# Fitting a minibinder to a DinB-like protein

An arginine stands on a helix near the C-terminus of the target, a DinB-like domain-containing protein from a Chloroflexota bacterium. Before it in the chain come acidic residues interspersed with glycines and alanines, and against this surface lay a helical minibinder of 81 residues.

Target sequence: MRDTELMAKWLEDIGAGLRRRVGVLDLGALEWRADDRGNNVRETVWHMARWIDVLERLLGGADAASERWIADGWAARTGYDPRGIGDDGLGALSGYTFDEVLRIPQLSADELLGYLDSVIAPLVRRLRAPADDETAAKMVRRATGILQGCFGHIGEIDALLAIRERSEQRVST

Starting binder: MSEEFRARMRAYLERIEQIRDPEEFARVVQEAFDEALEYFKDALRDMGQSVEKIRRLAALMTPEDRARFLRNFLRGYLELD

Structure prediction before any mutation:
């Protein structure tokens, strides 16, 4: 029970940390790349949100149509369906070619964070209400690596923003 | 997760906050950054994150950027406030 509460706290910290960093960004900042092969801020946030969406669906024992990207109409509105793409067909950026990365929809900061919040909230609720200790242990095992990766991605976002800011200062002499 | 590694990272973060010499700061931060990435390389790869992508970005980071990355990266594992 304590360990699932820790995971729920990690999720809330990730969500708050991303909102602080991303909520003020325009499309230029979201789309900026430090090099020709790295992910930008938009793709990195989408990757995290997609993994959280998939994780919640898997813990609930549901099919991919129940993911918020599908069930809340993001796929219909954007014309983009991630199902069947990448590693294990999960559509979470893992195992994407660069052409597949480029097809990830251009979303505003508000849209990205809206989707992110929509996938964090139900997972936090699930983590805070495990049916028994065995279920709680399974949740922790499945969530730990993904949430650890999210802290790494927040670090990548900080780096992208700092590097972009310095590159723009050099130009605006 | 090794208790030795956890203790070592906690000590690195405490020391980094106290270093005043820029050259010492840069060396200690780089040492901690490299150790943390190596320790978590398999977990990062399992999520589809590549240590090589992080290191490519790290080449553009200042020591202060690396220290901030490290604190974020270890936030959950060290239960930082």
């Amino acid at each position: 029970m304590r360990d699932t509460e820790l995971m729920a706290k990690w999720l809330e910290d990730i969500g708050a940390g991303l909102r602080r960093r991303v909520g003020v960004l325009d499309l230029g900042a979201l789309e900026w790349r430090a090099d020709d092969r790295g992910n930008n801020v938009r793709e990195t946030v989408w990757h995290m949100a997609r993994w959280i969406d998939v994780l919640e669906r898997l813990l609930g024992g549901a099919d991919a149509a129940s993911e918020r990207w599908i069930a809340d109409g993001w796929a219909a509105r954007t014309g983009y369906d991630p199902r069947g793409i990448g590693d294990d067909g999960l559509g979470a950026l893992s195992g994407y070619t660069f052409d597949e990365v480029l097809r990830i929809p251009q979303l505003s900061a508000d849209e990205l964070l809206g989707y992110l919040d929509s996938v964090i909230a139900p997972l936090v609720r699930r983590l805070r209400a495990p049916a028994d200790d065995e279920t709680a242990a399974k949740m922790v095992r499945r969530a730990t690596g993904i949430l650890q990766g999210c802290f790494g991605h927040i670090g990548e976002i900080d780096a992208l923003l700092a590097i972009r800011e310095r590159s723009e200062q050099r130009v605006s002499t | 997760m090794s208790e030795e590694f956890r203790a070592r990272m906690r000590a690195y973060l405490e020391r980094i906050e106290q270093i005043r010499d820029p050259e010492e700061f840069a060396r200690v931060v780089q040492e901690a950054f490299d150790e943390a990435l190596e320790y978590f390389k398999d977990a990062l790869r399992d999520m589809g994150q590549s240590v090589e992508k992080i290191r490519r970005l790290a080449a553009l980071m200042t020591p202060e950027d690396r220290a901030r990355f490290l604190r974020n990266f270890l936030r959950g594992y060290l239960e930082l406030d």

Each step introduced mutations into the baseline, the best binder up to that point. Every gain, loss or lack of change described here was estimated by computation, as was every structure, and none was measured.

## Helix 3 and the start of helix 4

The first step combined p.Lys53Gly/p.Ile54Leu/p.Asp65Ser. In binder helix 3, Lys53 had grazed target Asn39 and Ile54 had rested against target Glu156, while Asp65 in helix 4 had formed a salt bridge with target Arg166.

Computed binding fell sharply, and the mutations were dropped. The variant could not be placed reliably on the target. Losing the charge pair or putting a flexible glycine in a helix could each have contributed.

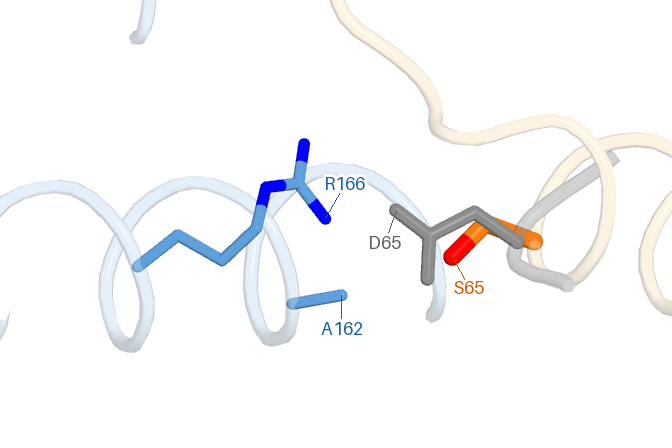
The p.Asp65Ser mutation near target Ala162 and Arg166, with the old side chain gray, the new one orange and target residues blue. Only one of the repeated predictions is pictured each time, with dashes for its possible hydrogen bonds; the text counts only contacts that most of the models share.

The second step tried p.Asp65Gln alone, replacing the partner of target Arg166 with a longer, neutral amide.

The modelled interaction became much weaker, again with no dependable placement, so the starting design remained the baseline. Glutamine can form hydrogen bonds but cannot balance arginine's charge, which suggested that the salt bridge helped to anchor the binder.

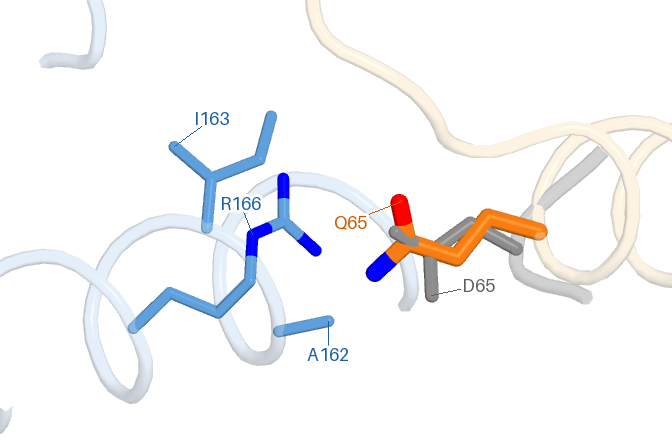
The p.Asp65Gln mutation beside target Ala162, Ile163 and Arg166.

Next, p.Lys53Arg exchanged one positive side chain for another where helix 3 brushed target Asn39.

This was predicted to strengthen binding and became the baseline. Arg53 still only skimmed Asn39, and binder Arg56 lost its salt bridge to target Asp35. Arginine offers more hydrogen-bond donors than lysine, but these contacts did not explain the gain.

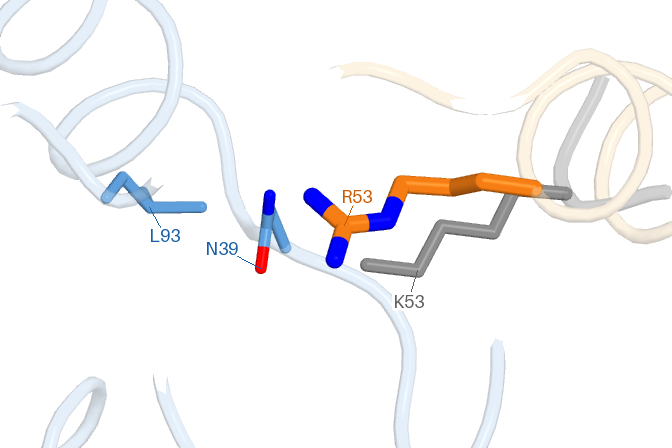
The p.Lys53Arg mutation with target Asn39 and Leu93.

## Along helix 4

Step four introduced p.Arg68Leu/p.Phe69His/p.Gly76Tyr. Arg68 had leaned on target Asp158, Phe69 had covered target Gly152, Gly155 and Glu156, and the backbone of Gly76 had hydrogen-bonded to target Trp10.

Computed binding dropped steeply, and the baseline stood. Leu68 found no lasting partner, His69 retained target Gly155 and Glu156, and Tyr76 lay against target Trp10, Asp13 and Phe151. The contacts of binder Met47 also shifted. A polar ring may have suited the glycine surface poorly, or the bulky tyrosine may have displaced the helix, but the effects were not separated.

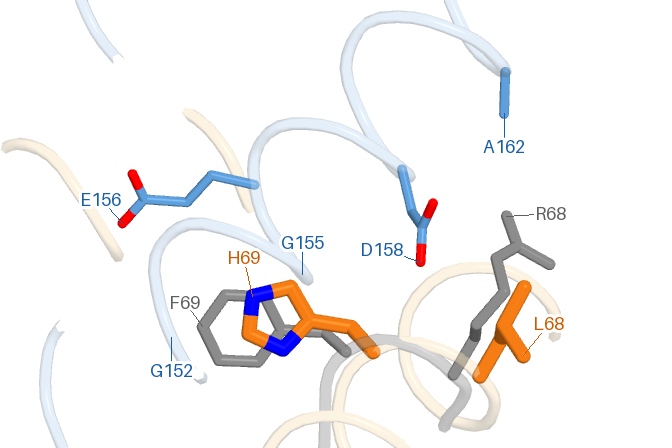
The p.Arg68Leu/p.Phe69His mutations with target Gly152, Gly155, Glu156, Asp158 and Ala162.

In step five, p.Gly76Pro changed only the glycine whose backbone bonded to target Trp10.

The modelled interaction grew stronger, and Pro76 joined Arg53 in the baseline. Its ring nestled against target Trp10, Gln148 and Phe151. Binder Arg56 regained target Asp35, binder Thr62 reached target Arg166, and binder Tyr77 met target Gln148, although the binder's Phe40 and Met47 lost contacts. Proline often disrupts helices, but here a compact nonpolar ring beside aromatic side chains probably outweighed that cost.

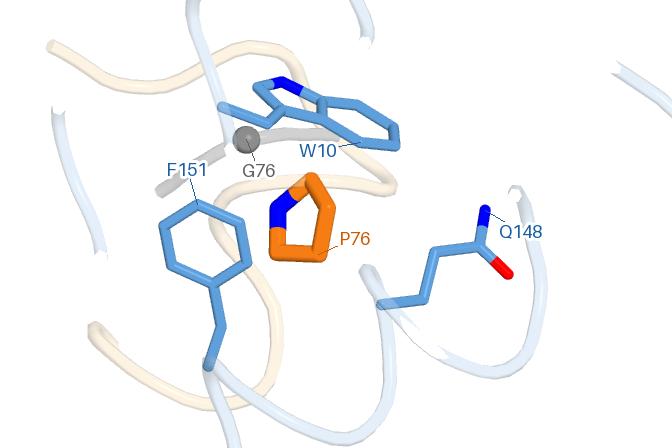
The p.Gly76Pro mutation among target Trp10, Gln148 and Phe151.

Step six, p.Asp65Asn, replaced the aspartate paired with target Arg166 by an uncharged residue of nearly the same shape.

Computed binding went down, so aspartate stayed. Asn65 held a hydrogen bond to Arg166 in place of the salt bridge. Elsewhere, binder Glu79 and Leu80 gained contact with target Trp10, while binder Arg68 approached the similarly charged target Arg21. With size preserved, the missing negative charge was the likeliest cause.

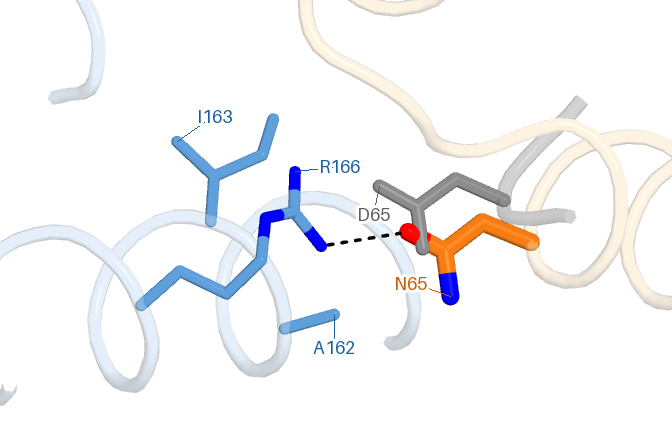
The p.Asp65Asn mutation beside target Ala162, Ile163 and Arg166.

## Across helices 3 and 4

Step seven brought together p.Arg56His/p.Phe69His/p.Pro76Gln. Arg56 had paired with target Asp35, Phe69 had lain over target Gly155 and Glu156, and Pro76 had sat against target Trp10, Gln148 and Phe151.

The combination was predicted to weaken binding greatly and was discarded. No trustworthy arrangement of the complex emerged. Altering a salt bridge and nonpolar packing together may have removed too much support, though no single mutation could be blamed.

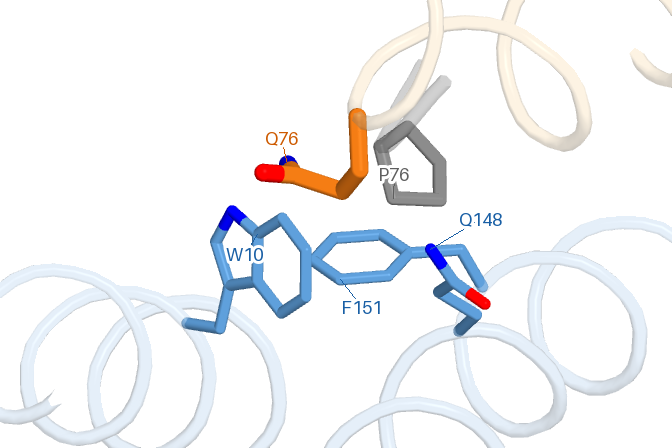
The p.Pro76Gln mutation, overlaid on the earlier design's pose, with target Trp10, Gln148 and Phe151.

In step eight, p.Ile54Leu moved the branch point of a helix 3 side chain that by then only grazed target Glu156.

Computed binding was essentially unchanged, and isoleucine was retained. Leu54 touched Glu156 just as lightly, so this marginal contact apparently tolerated either shape.

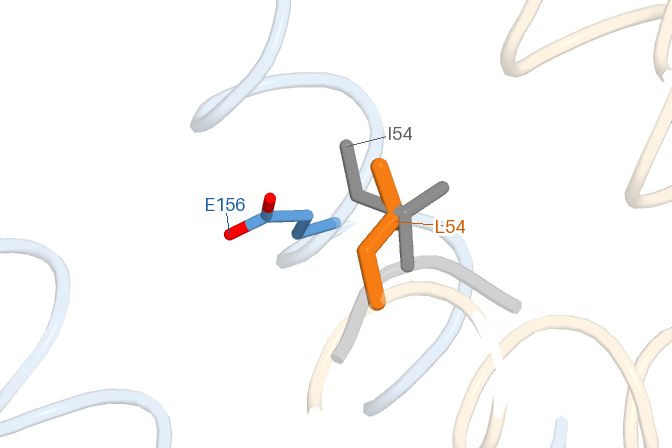
The p.Ile54Leu mutation next to target Glu156.

Step nine applied p.Gly48Thr/p.Gln49Glu/p.Leu57Lys. In the loop before helix 3, Gly48 had made faint contact with target Ser94, and Gln49 with target Gly149 and His153. Within the helix, Leu57 had pressed against target Glu156 and Ala159.

A far weaker modelled interaction ruled the variant out, and its position on the target was uncertain. Lysine might seem a natural partner for Glu156, but burying a charge where leucine had fitted could be costly. The loop mutations might equally have been responsible, by restricting the backbone or adding an acid near an acidic surface.

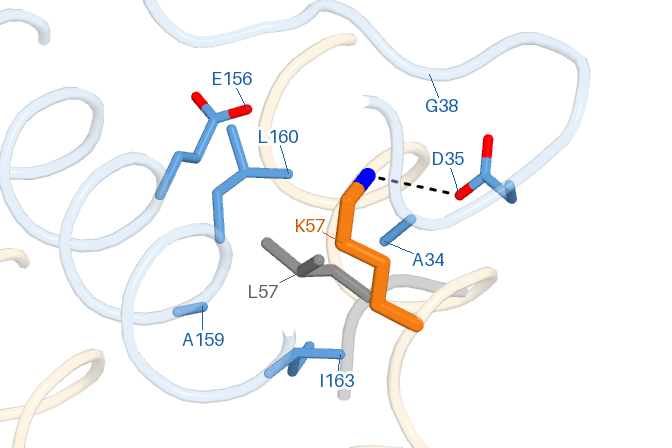
The p.Leu57Lys mutation with target residues including Asp35, Glu156, Ala159 and Leu160.

Step ten combined p.Glu31Gln/p.Arg68Asn/p.Phe69Tyr. Glu31 in helix 2 had made no persistent contact, Arg68 had rested on target Asp158, and Phe69 had covered target Gly155 and Glu156.

Computed binding went up, and all three mutations entered the baseline. Gln31 remained free of the target, Asn68 hydrogen-bonded to target Asp158 as binder Asn72 gave up that bond, and Tyr69 extended its coverage to target Gly152. Binder Phe73 also met Gly152 and binder Glu79 bonded to target Trp10, although binder Arg56 drew near the positive target Arg37.

Glycines leave a helix's backbone exposed, offering a flat bed for an aromatic ring. Broader coverage there and a short polar partner for Asp158 were both plausible contributors, but neither was tested alone.

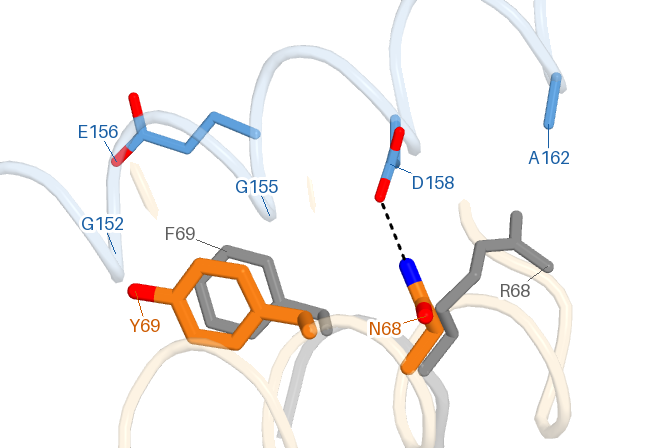
The p.Arg68Asn/p.Phe69Tyr mutations with target Gly152, Gly155, Glu156, Asp158 and Ala162.

## The rim and the outer surface

Step eleven made p.Arg8Lys in helix 1, where the arginine had no regular target partner.

The modelled interaction held about level, and the baseline was kept. Lys8 likewise stayed out of the interface, as might be expected of a conservative exchange there. Binder Thr62 lost contact with target Arg166 at no evident cost.

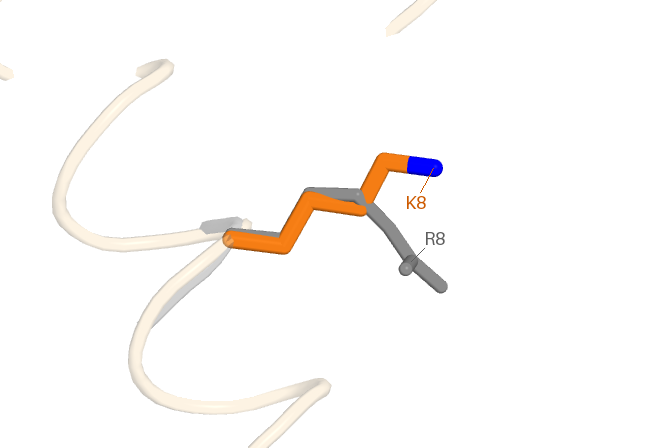
The p.Arg8Lys mutation, with no target residue near enough to draw.

Step twelve tried p.Glu38Ala/p.Arg45Glu/p.Leu60Gln. Neither helix 2 residue, Glu38 or Arg45, had consistently touched the target. Leu60 in helix 3 had lain against target Ala34 and Ile163, with its backbone bonded to target Arg166.

Computed binding scarcely moved, and the set was not adopted. Gln60 preserved the Ile163 and Arg166 contacts and hydrogen-bonded to the backbone of Ala34. Binder Arg56 moved away from target Arg37, and binder Thr62 from target Arg166. Small gains and losses may have cancelled.

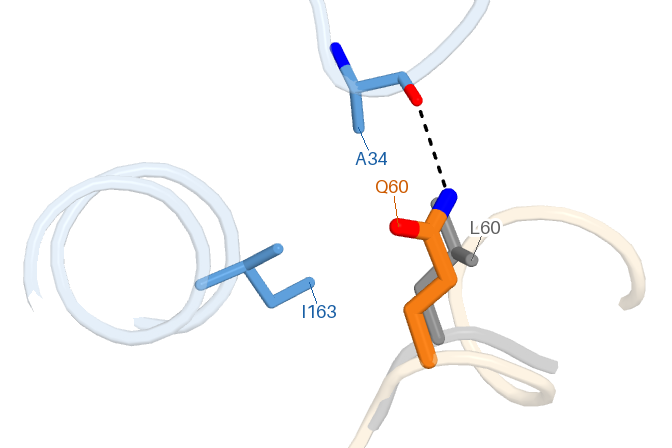
The p.Leu60Gln mutation with target Ala34 and Ile163.

Step thirteen isolated p.Leu60Gln, again replacing the leucine that met target Ala34, Ile163 and Arg166.

It was predicted to leave binding much as it was, so leucine remained. Gln60 made the same contacts as in the preceding step, and binder Thr62 again parted from target Arg166. The hydrogen bond to Ala34 seemed to compensate for the nonpolar contact it replaced.

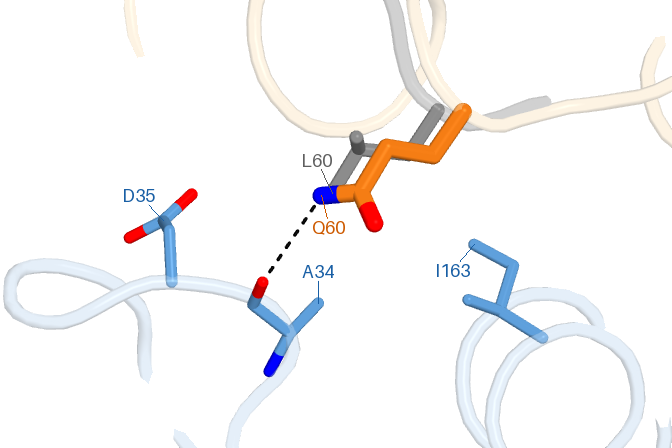
The p.Leu60Gln mutation with target Ala34, Asp35 and Ile163.

In step fourteen, p.Arg20Glu reversed the charge of a loop residue that had no sustained target contact.

No clear change in computed binding followed, and the mutation was set aside. Glu20 also made no lasting contact. Binder Glu79 lost its hydrogen bond to target Trp10, suggesting that this bond contributed little.

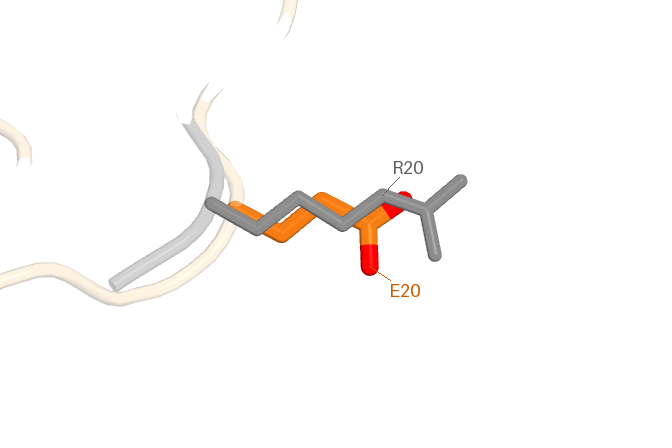
The p.Arg20Glu mutation, with no target residue within drawing range.

Step fifteen, p.Thr62Lys, altered the loop between helices 3 and 4, where threonine had leaned on target Arg166.

The modelled interaction stayed roughly as strong, and threonine was kept. Lys62 still lay against Arg166, bringing positive charges together, and binder Leu60 lost its backbone bond to that arginine. The contacts did not explain why this was tolerated.

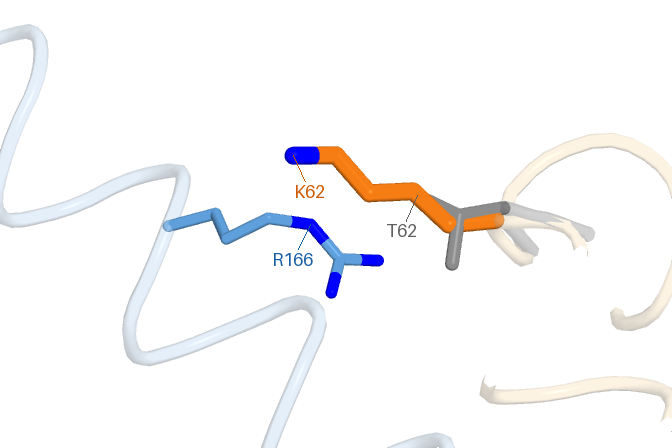
The p.Thr62Lys mutation beside target Arg166.

## The whole interface

The best design came from step ten and carried p.Glu31Gln/p.Lys53Arg/p.Arg68Asn/p.Phe69Tyr/p.Gly76Pro. Its predicted binding was far stronger than that of the starting binder. In its confidently modelled complex, binder Arg53 formed a salt bridge with target Glu156, a contact not seen when that mutation was introduced.

Final binder: MSEEFRARMRAYLERIEQIRDPEEFARVVQQAFDEALEYFKDALRDMGQSVERIRRLAALMTPEDRANYLRNFLRPYLELD

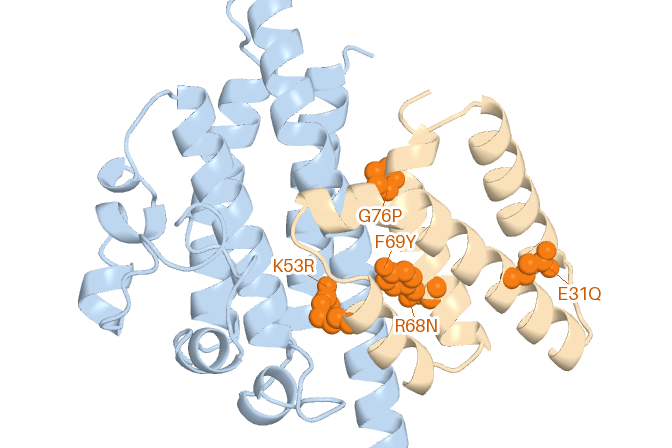
The final complex, with the target pale blue, the binder pale orange and side chains that differ from the start shown as orange spheres.

The predictions favored a negative charge at binder position 65, opposite target Arg166, and a compact proline at 76, against target Trp10, Gln148 and Phe151. They also preferred arginine to lysine at 53. Single mutations supported each of these choices. Tyrosine at 69 over the target's glycines and asparagine at 68 beside target Asp158 were favored only as part of a group. Binder Arg56 and Leu57 supplied a salt bridge and nonpolar packing, while position 60 accepted leucine or glutamine, and isolated changes outside the interface made little difference.

Above all, the predictions argued against neutralizing binder Asp65. They also disfavored the combinations that put histidine at 69, lysine at 57, or tyrosine or glutamine at 76, although the individual cost of those residues remained unknown.